Designing a minibinder against a bacterial YbhB/YbcL family protein

The starting design is an 84-residue helical minibinder that lays helices 3 and 4 across a loop-rich face of its target, a bacterial YbhB/YbcL family Raf kinase inhibitor-like protein.

Target: MDFTLSSTSLTPGQSVPKHFIFNGFGCQGDNISPALSWEGAPVETKSFAVTVFDPDAPTDHGWWHWAVVNIPSHVNSLEEGASNNRTLPKEAIEVITDFNKTGYGGPCPPKGDKPHRYIFTVHALRKELDVRPNTNGVSIEKKIEANSLARASFTVQYGR

Starting binder: SPEELERKAKEQIEYIRERFPELAEKVAKLWERMKKALEIEHAFVYVSSIYRVLMENGDSKEKAKAQYEKLERYLKEHIERVNQ

The predicted pose of the binder on its target:
Amino acid sequence: MDFTLSSTSLTPGQSVPKHFIFNGFGCQGDNISPALSWEGAPVETKSFAVTVFDPDAPTDHGWWHWAVVNIPSHVNSLEEGASNNRTLPKEAIEVITDFNKTGYGGPCPPKGDKPHRYIFTVHALRKELDVRPNTNGVSIEKKIEANSLARASFTVQYGR
Amino acid sequence: SPEELERKAKEQIEYIRERFPELAEKVAKLWERMKKALEIEHAFVYVSSIYRVLMENGDSKEKAKAQYEKLERYLKEHIERVNQ
């Protein structure tokens, strides 16, 4: 079985609905974290991480919109609004994003730019990660990469 | 607030001036261009990215300047697209 990621909130290849768009930076979305479901992870998986990354932001490293680590290996989904409603698994830890706080921050690309890509990824990891209070998306991505057994992703887009 | 973002941007540019005196003037001009073309929150994000490249990534001055030039090119292209 292939490792796959899907969403009832988002359609791969399509635009991000307003419900999941940032509420700030001139955007008027609801900033709700999308529902995510995955299956087919390697049997040796010890934890999952979920990330949302915009590679098209013209910064030094793109833009980390969401990073969650230490999701238990028996968990295979996050409900819509898990970040907002604190319904993430209790072991899971949200990492500081490029918004300088923890939690999901939705798309808000600059007006007039081409639509940006937003890459949703689930990472099957061989161990739980050690997360310090000031760990951010750049640093956690390196830890995720070093411990990754498999990953599954889809890409959506948004422009305004 | 827009005033706080302006203050922070100017502060970042002054720190850049200490390490890269000639680049600080280029960054200040780019900051003014970005403010005219973009929402101030995005302009601030981009000047902060310049600051990290020049001041915080731990690179030599030579490598930091090279990374800045790459970022500067991307930002100028972005401003041109937005202004069309």

All structures and outcomes here are computed rather than measured, and real binding may differ.

Helix 3 covers target F25, W63, P58 to D60 and C108 to P110, while helix 4 reaches target P58, T59, P110 and D113. Binder E39, R52 and R81 form salt bridges with target R160, D60 and D113, respectively. Each step makes swaps in the binder, starting from the best design so far, called the parent.

1. Problem: What does H42->K do in helix 3? Solution: Predicted affinity decreases sharply. H42 rests against target F25, P109 and P110 and hydrogen-bonds to the C108 backbone, whereas the lysine variant cannot be placed reliably. A flexible, charged chain probably replaces this compact polar ring poorly.

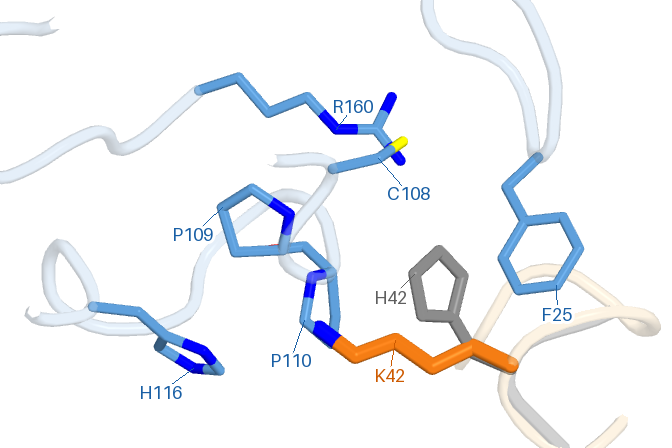
H42->K near target F25 and C108 to P110, with the old side chain gray, the new one orange and target residues blue. Here and below, any dashes link polar atoms that lie close in one sampled model; only those that persist from model to model count as bonds in the text.

2. Problem: What if H42->K comes with V82->I in helix 4? Solution: Predicted affinity is about unchanged, and the parent stays. The binder sits differently, however, with K42 grazing target I96, T97 and N100. I82 loses valine's faint contact with target K111 to D113. This is no evidence that lysine suits the original site.

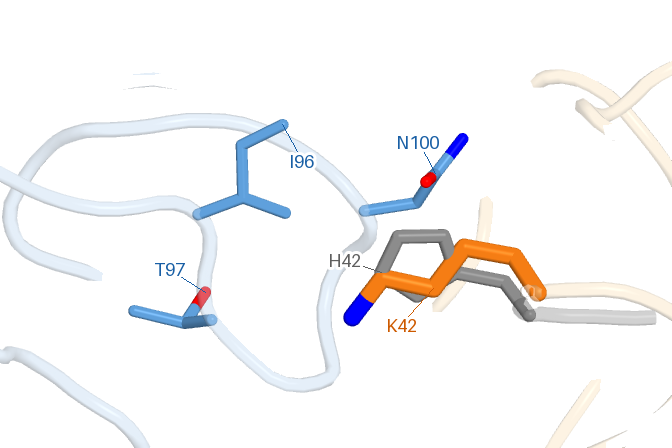
H42->K with target I96, T97 and N100.

3. Problem: How does S49->K fare in helix 3? Solution: It is predicted to be very damaging. S49 touches target T59 and hydrogen-bonds to D60, including its backbone. Lysine leaves no dependable pose, perhaps because it is too long for this close approach, despite its complementary charge.

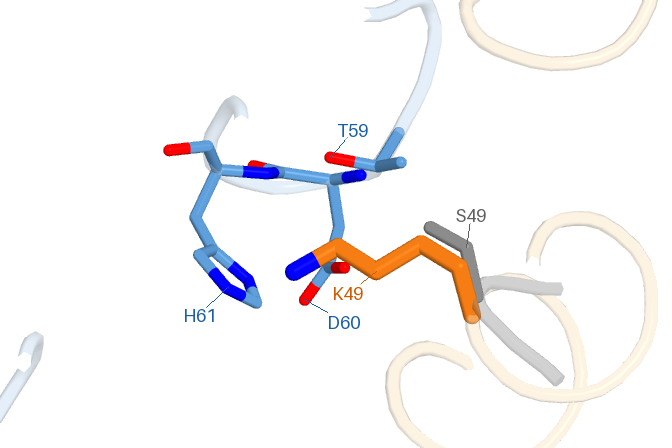
S49->K beside target T59, D60 and H61.

4. Problem: Does L71->I matter in helix 4? Solution: The modelled interface deteriorates. Leucine lies against target T59, but isoleucine only brushes P58 and D60. Both are hydrophobic and equal in size, so the branching pattern probably matters.

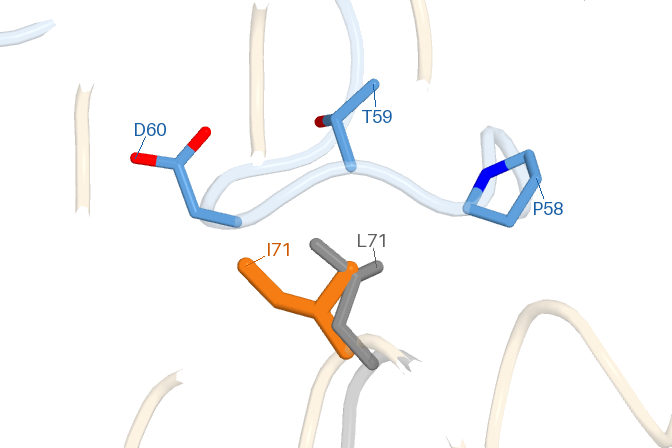
L71->I near target P58, T59 and D60.

5. Problem: What follows from E39->A, in the loop before helix 3? Solution: Predicted affinity decreases steeply. Alanine cannot form glutamate's salt bridge with target R160, and the binder's placement becomes uncertain. That charge pair appears to anchor the loop.

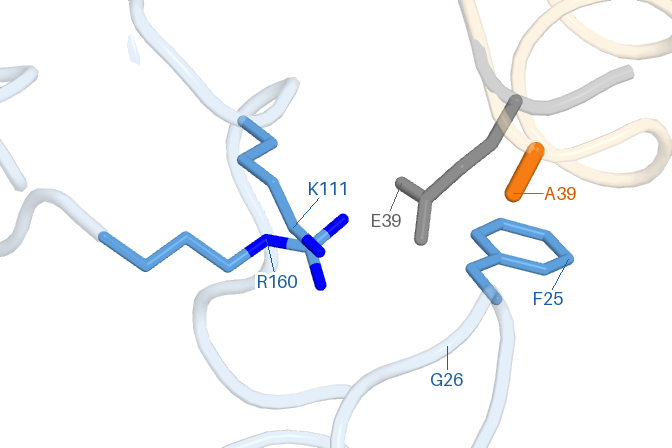
E39->A with target F25, K111 and R160.

6. Problem: What about A28->S in helix 2 with S49->N? Solution: The modelled interface improves, and this becomes the parent. N49 keeps serine's contact with target T59 and its hydrogen bonds to D60, as suits a small polar amide. Binder Y46 now also reaches target P110. Position 28 stays off the target, but neither swap is tested alone, so the credit cannot be assigned.

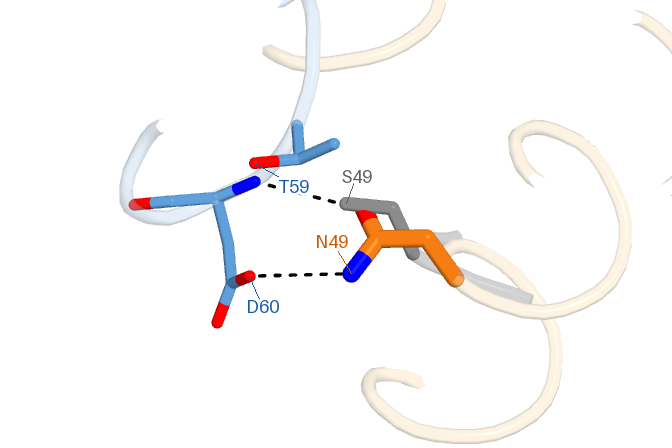
S49->N beside target T59 and D60.

7. Problem: How do E39->P and, in helix 4, L75->I fare together? Solution: They are predicted to be severely damaging. Proline removes the charge that pairs with target R160, and isoleucine reshapes a side chain lying against target P58. No reliable pose emerges. Step 5 suggests that the lost charge could suffice.

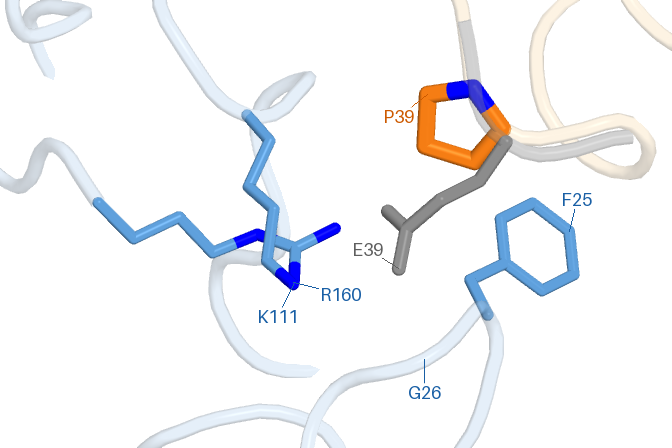
E39->P near target F25 and R160.

8. Problem: What happens with H42->F and N49->S? Solution: The modelled interface deteriorates badly, with no settled pose. Phenylalanine keeps a ring but cannot make histidine's hydrogen bond to the target C108 backbone. Serine already bonded to target D60 in the starting design, so H42->F is the likelier cause.

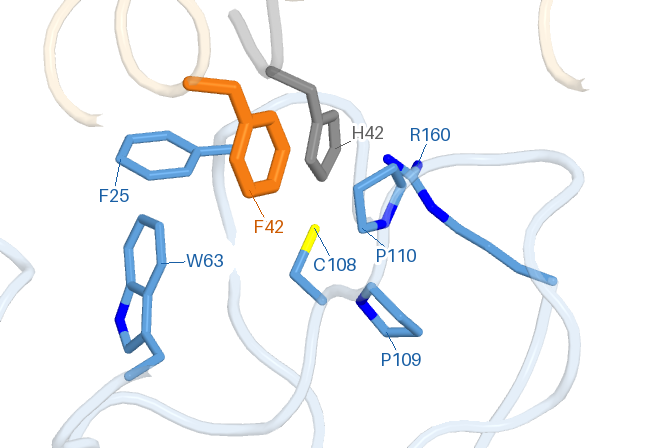
H42->F among target F25, W63 and C108 to P110.

9. Problem: Where do Y46->L in helix 3 and Y74->H in helix 4 lead? Solution: Predicted affinity decreases greatly, and the placement is unreliable. In the parent, Y46 spans target P58, T59 and P110, and Y74 also meets P58. Aromatic rings stack well against prolines, so smaller replacements may leave gaps, though either swap could be responsible.

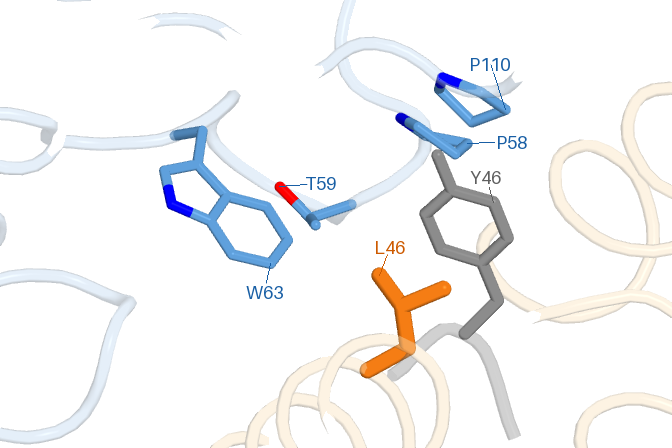
Y46->L with target P58, T59, W63 and P110.

10. Problem: What do L71->K and V82->H do in helix 4? Solution: The pair is predicted to be highly damaging. In the parent, L71 touches target T59 and D60, and V82 touches target D113. The variant has no convincing pose. Polar groups may disrupt this close packing, but their effects cannot be separated.

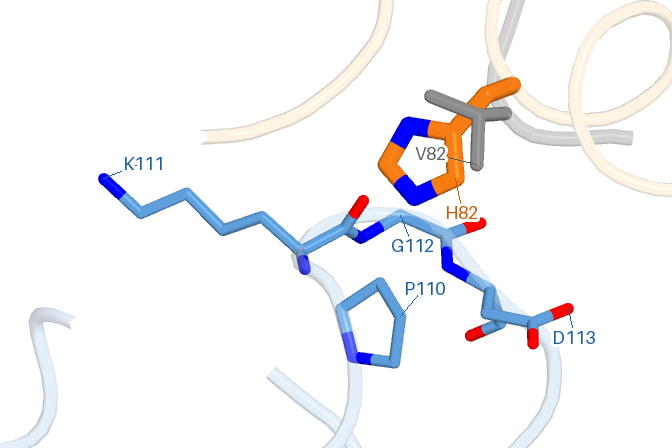
V82->H near target P110 to D113.

11. Problem: What results from E39->L with Y74->E? Solution: The modelled interface deteriorates sharply, leaving the pose in doubt. Leucine cannot pair with target R160, and glutamate puts a charge where tyrosine covered the nonpolar ring of target P58. Both could plausibly contribute.

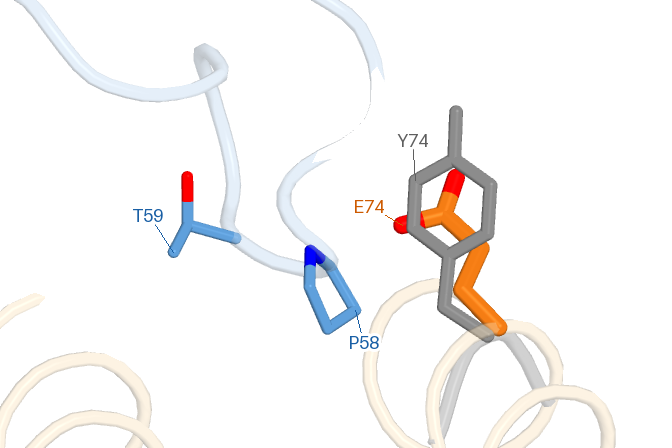
Y74->E beside target P58 and T59.

12. Problem: And Y74->I alone? Solution: It is predicted to be advantageous and is carried forward. Isoleucine lies against target P58 just as tyrosine does, so this contact does not need an aromatic ring. The contacts do not explain the gain.

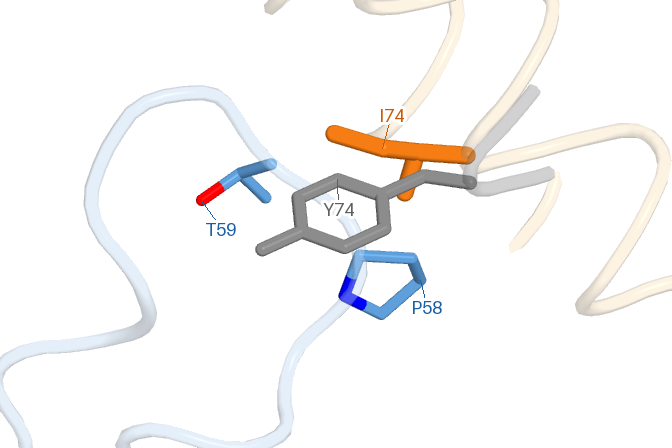
Y74->I beside target P58 and T59.

13. Problem: How does the binder take L38->H, in the loop, with E41->S in helix 3? Solution: Predicted affinity decreases heavily, and no trustworthy pose remains. L38 only skims target P110, while E41 rests against target F25. Serine may be too short to cover that ring, though the histidine could also be at fault.

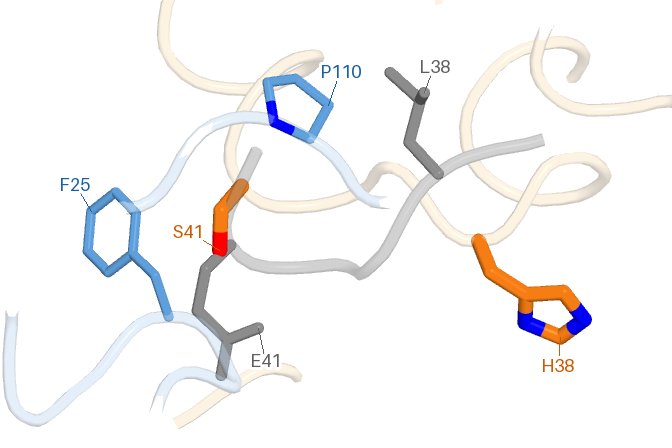
L38->H and E41->S with target F25 and P110.

14. Problem: What comes of E39->G with V45->P in helix 3? Solution: These swaps are predicted to be very damaging. Glycine gives up the salt bridge to target R160. Proline replaces a valine nestled against target F25 and W63 and may distort the helix. Either could explain why the binder finds no clear position.

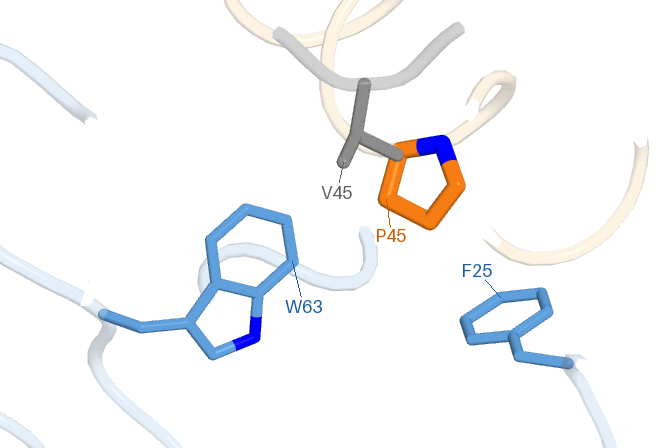
V45->P beside target F25 and W63.

15. Problem: What about E39->D with R81->Q in helix 4? Solution: The modelled interface deteriorates markedly. D39 keeps the charge but makes no lasting target contact, probably being too short to reach R160. Neutral Q81 loses the salt bridge to target D113 and only grazes K114. Binder H78 also loses its packing against target P110 and D113. Neither swap can be blamed alone.

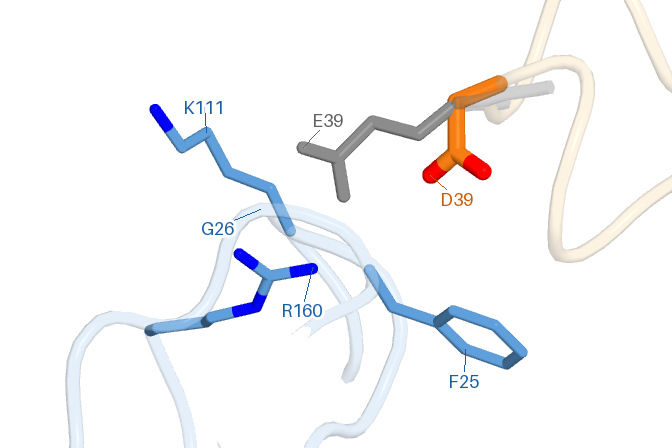
E39->D with target F25, K111 and R160.

16. Problem: What do I74->Y and I79->E do in helix 4? Solution: Predicted affinity increases, making this the parent. The restored tyrosine meets target P58 and now also touches and hydrogen-bonds to D113, a bond isoleucine cannot make. Binder Q67 gains contact with target T59 and hydrogen bonds to the P58 and D60 backbone. Meanwhile, binder R52 loses its salt bridge to D60, and L71 leaves T59 and D60. E79 has no lasting target contact, yet it alone distinguishes this design from that of step 6, suggesting an indirect effect.

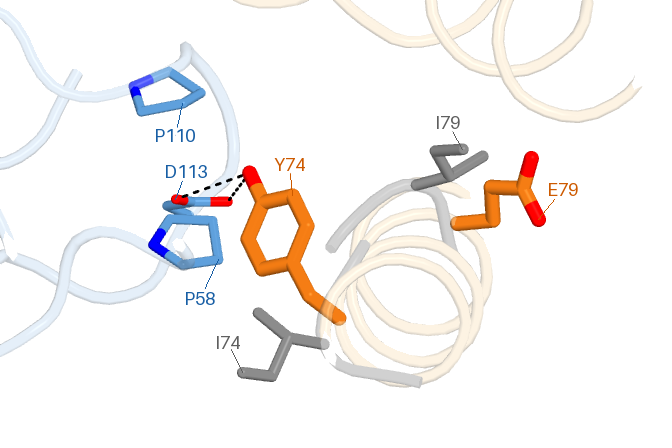
I74->Y and I79->E with target P58, P110 and D113.

17. Problem: How does K70->E fare in helix 4? Solution: Predicted affinity decreases. K70 lies along target P58 and hydrogen-bonds to the T59 backbone, while glutamate scarcely reaches either. Binder N49 loses its backbone bond to target D60 and Q67 its packing there, although R52 regains its salt bridge. An acid probably suits this spot poorly, being near D60 and unable to donate lysine's hydrogen bond.

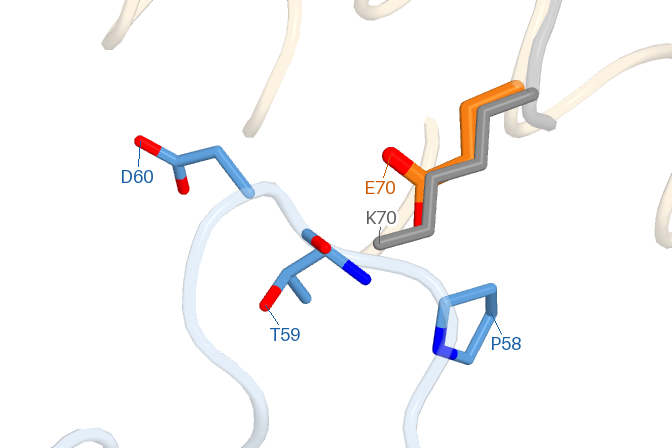
K70->E near target P58, T59 and D60.

18. Problem: What does F20->E do in a binder loop? Solution: It is predicted to be tolerated, with no clear gain, so the parent stays. Neither residue makes lasting contact with the target, which may explain why such different chemistry matters so little.

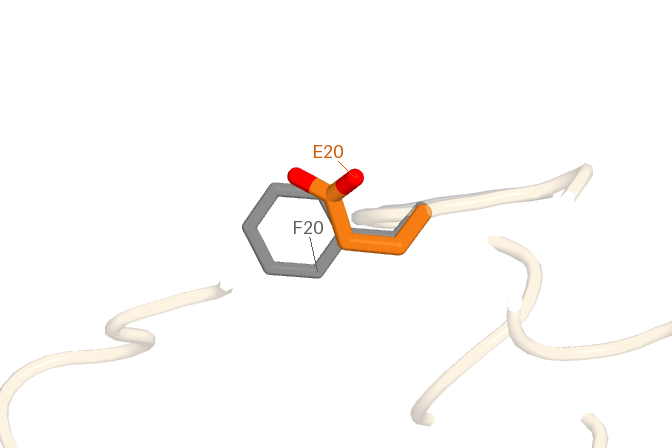
F20->E, with no target residue close enough to draw.

The best design comes from step 16 and differs from the start by A28->S, S49->N and I79->E. Its predicted binding is far better than the start's, and its interface is modelled with confidence.

Final binder: SPEELERKAKEQIEYIRERFPELAEKVSKLWERMKKALEIEHAFVYVSNIYRVLMENGDSKEKAKAQYEKLERYLKEHEERVNQ

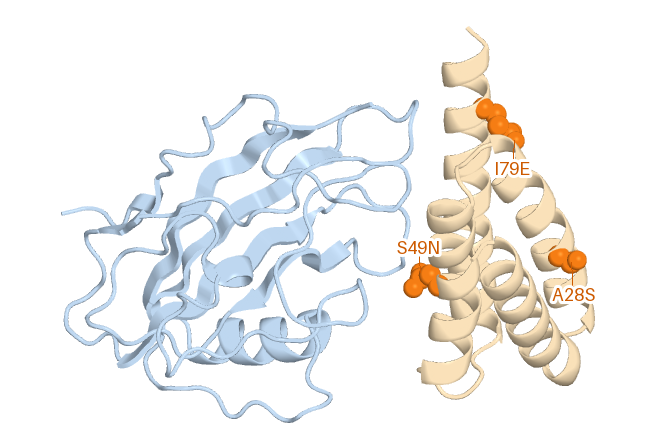
The final complex, with the target pale blue, the binder pale orange and side chains changed from the start as orange spheres.

What does this target want? The predictions favor glutamate at binder position 39 to reach target R160, and histidine at 42 to fit among target F25, P109 and P110 while bonding to the C108 backbone. They also favor a small polar residue at 49 for target D60, lysine at 70 for the target T59 backbone, and leucine over isoleucine at 71. Position 74 accepts isoleucine or tyrosine against target P58, with tyrosine able to bond to D113 as well.

The best model also keeps binder E41 and V45 against target F25, Y46 across the target's prolines, Q67 on the target backbone at P58 and D60, and H78 and R81 at target D113, though none is tested alone. The predictions argue against shortening or neutralizing E39, replacing H42, placing lysine at 49 or putting an acid at 70.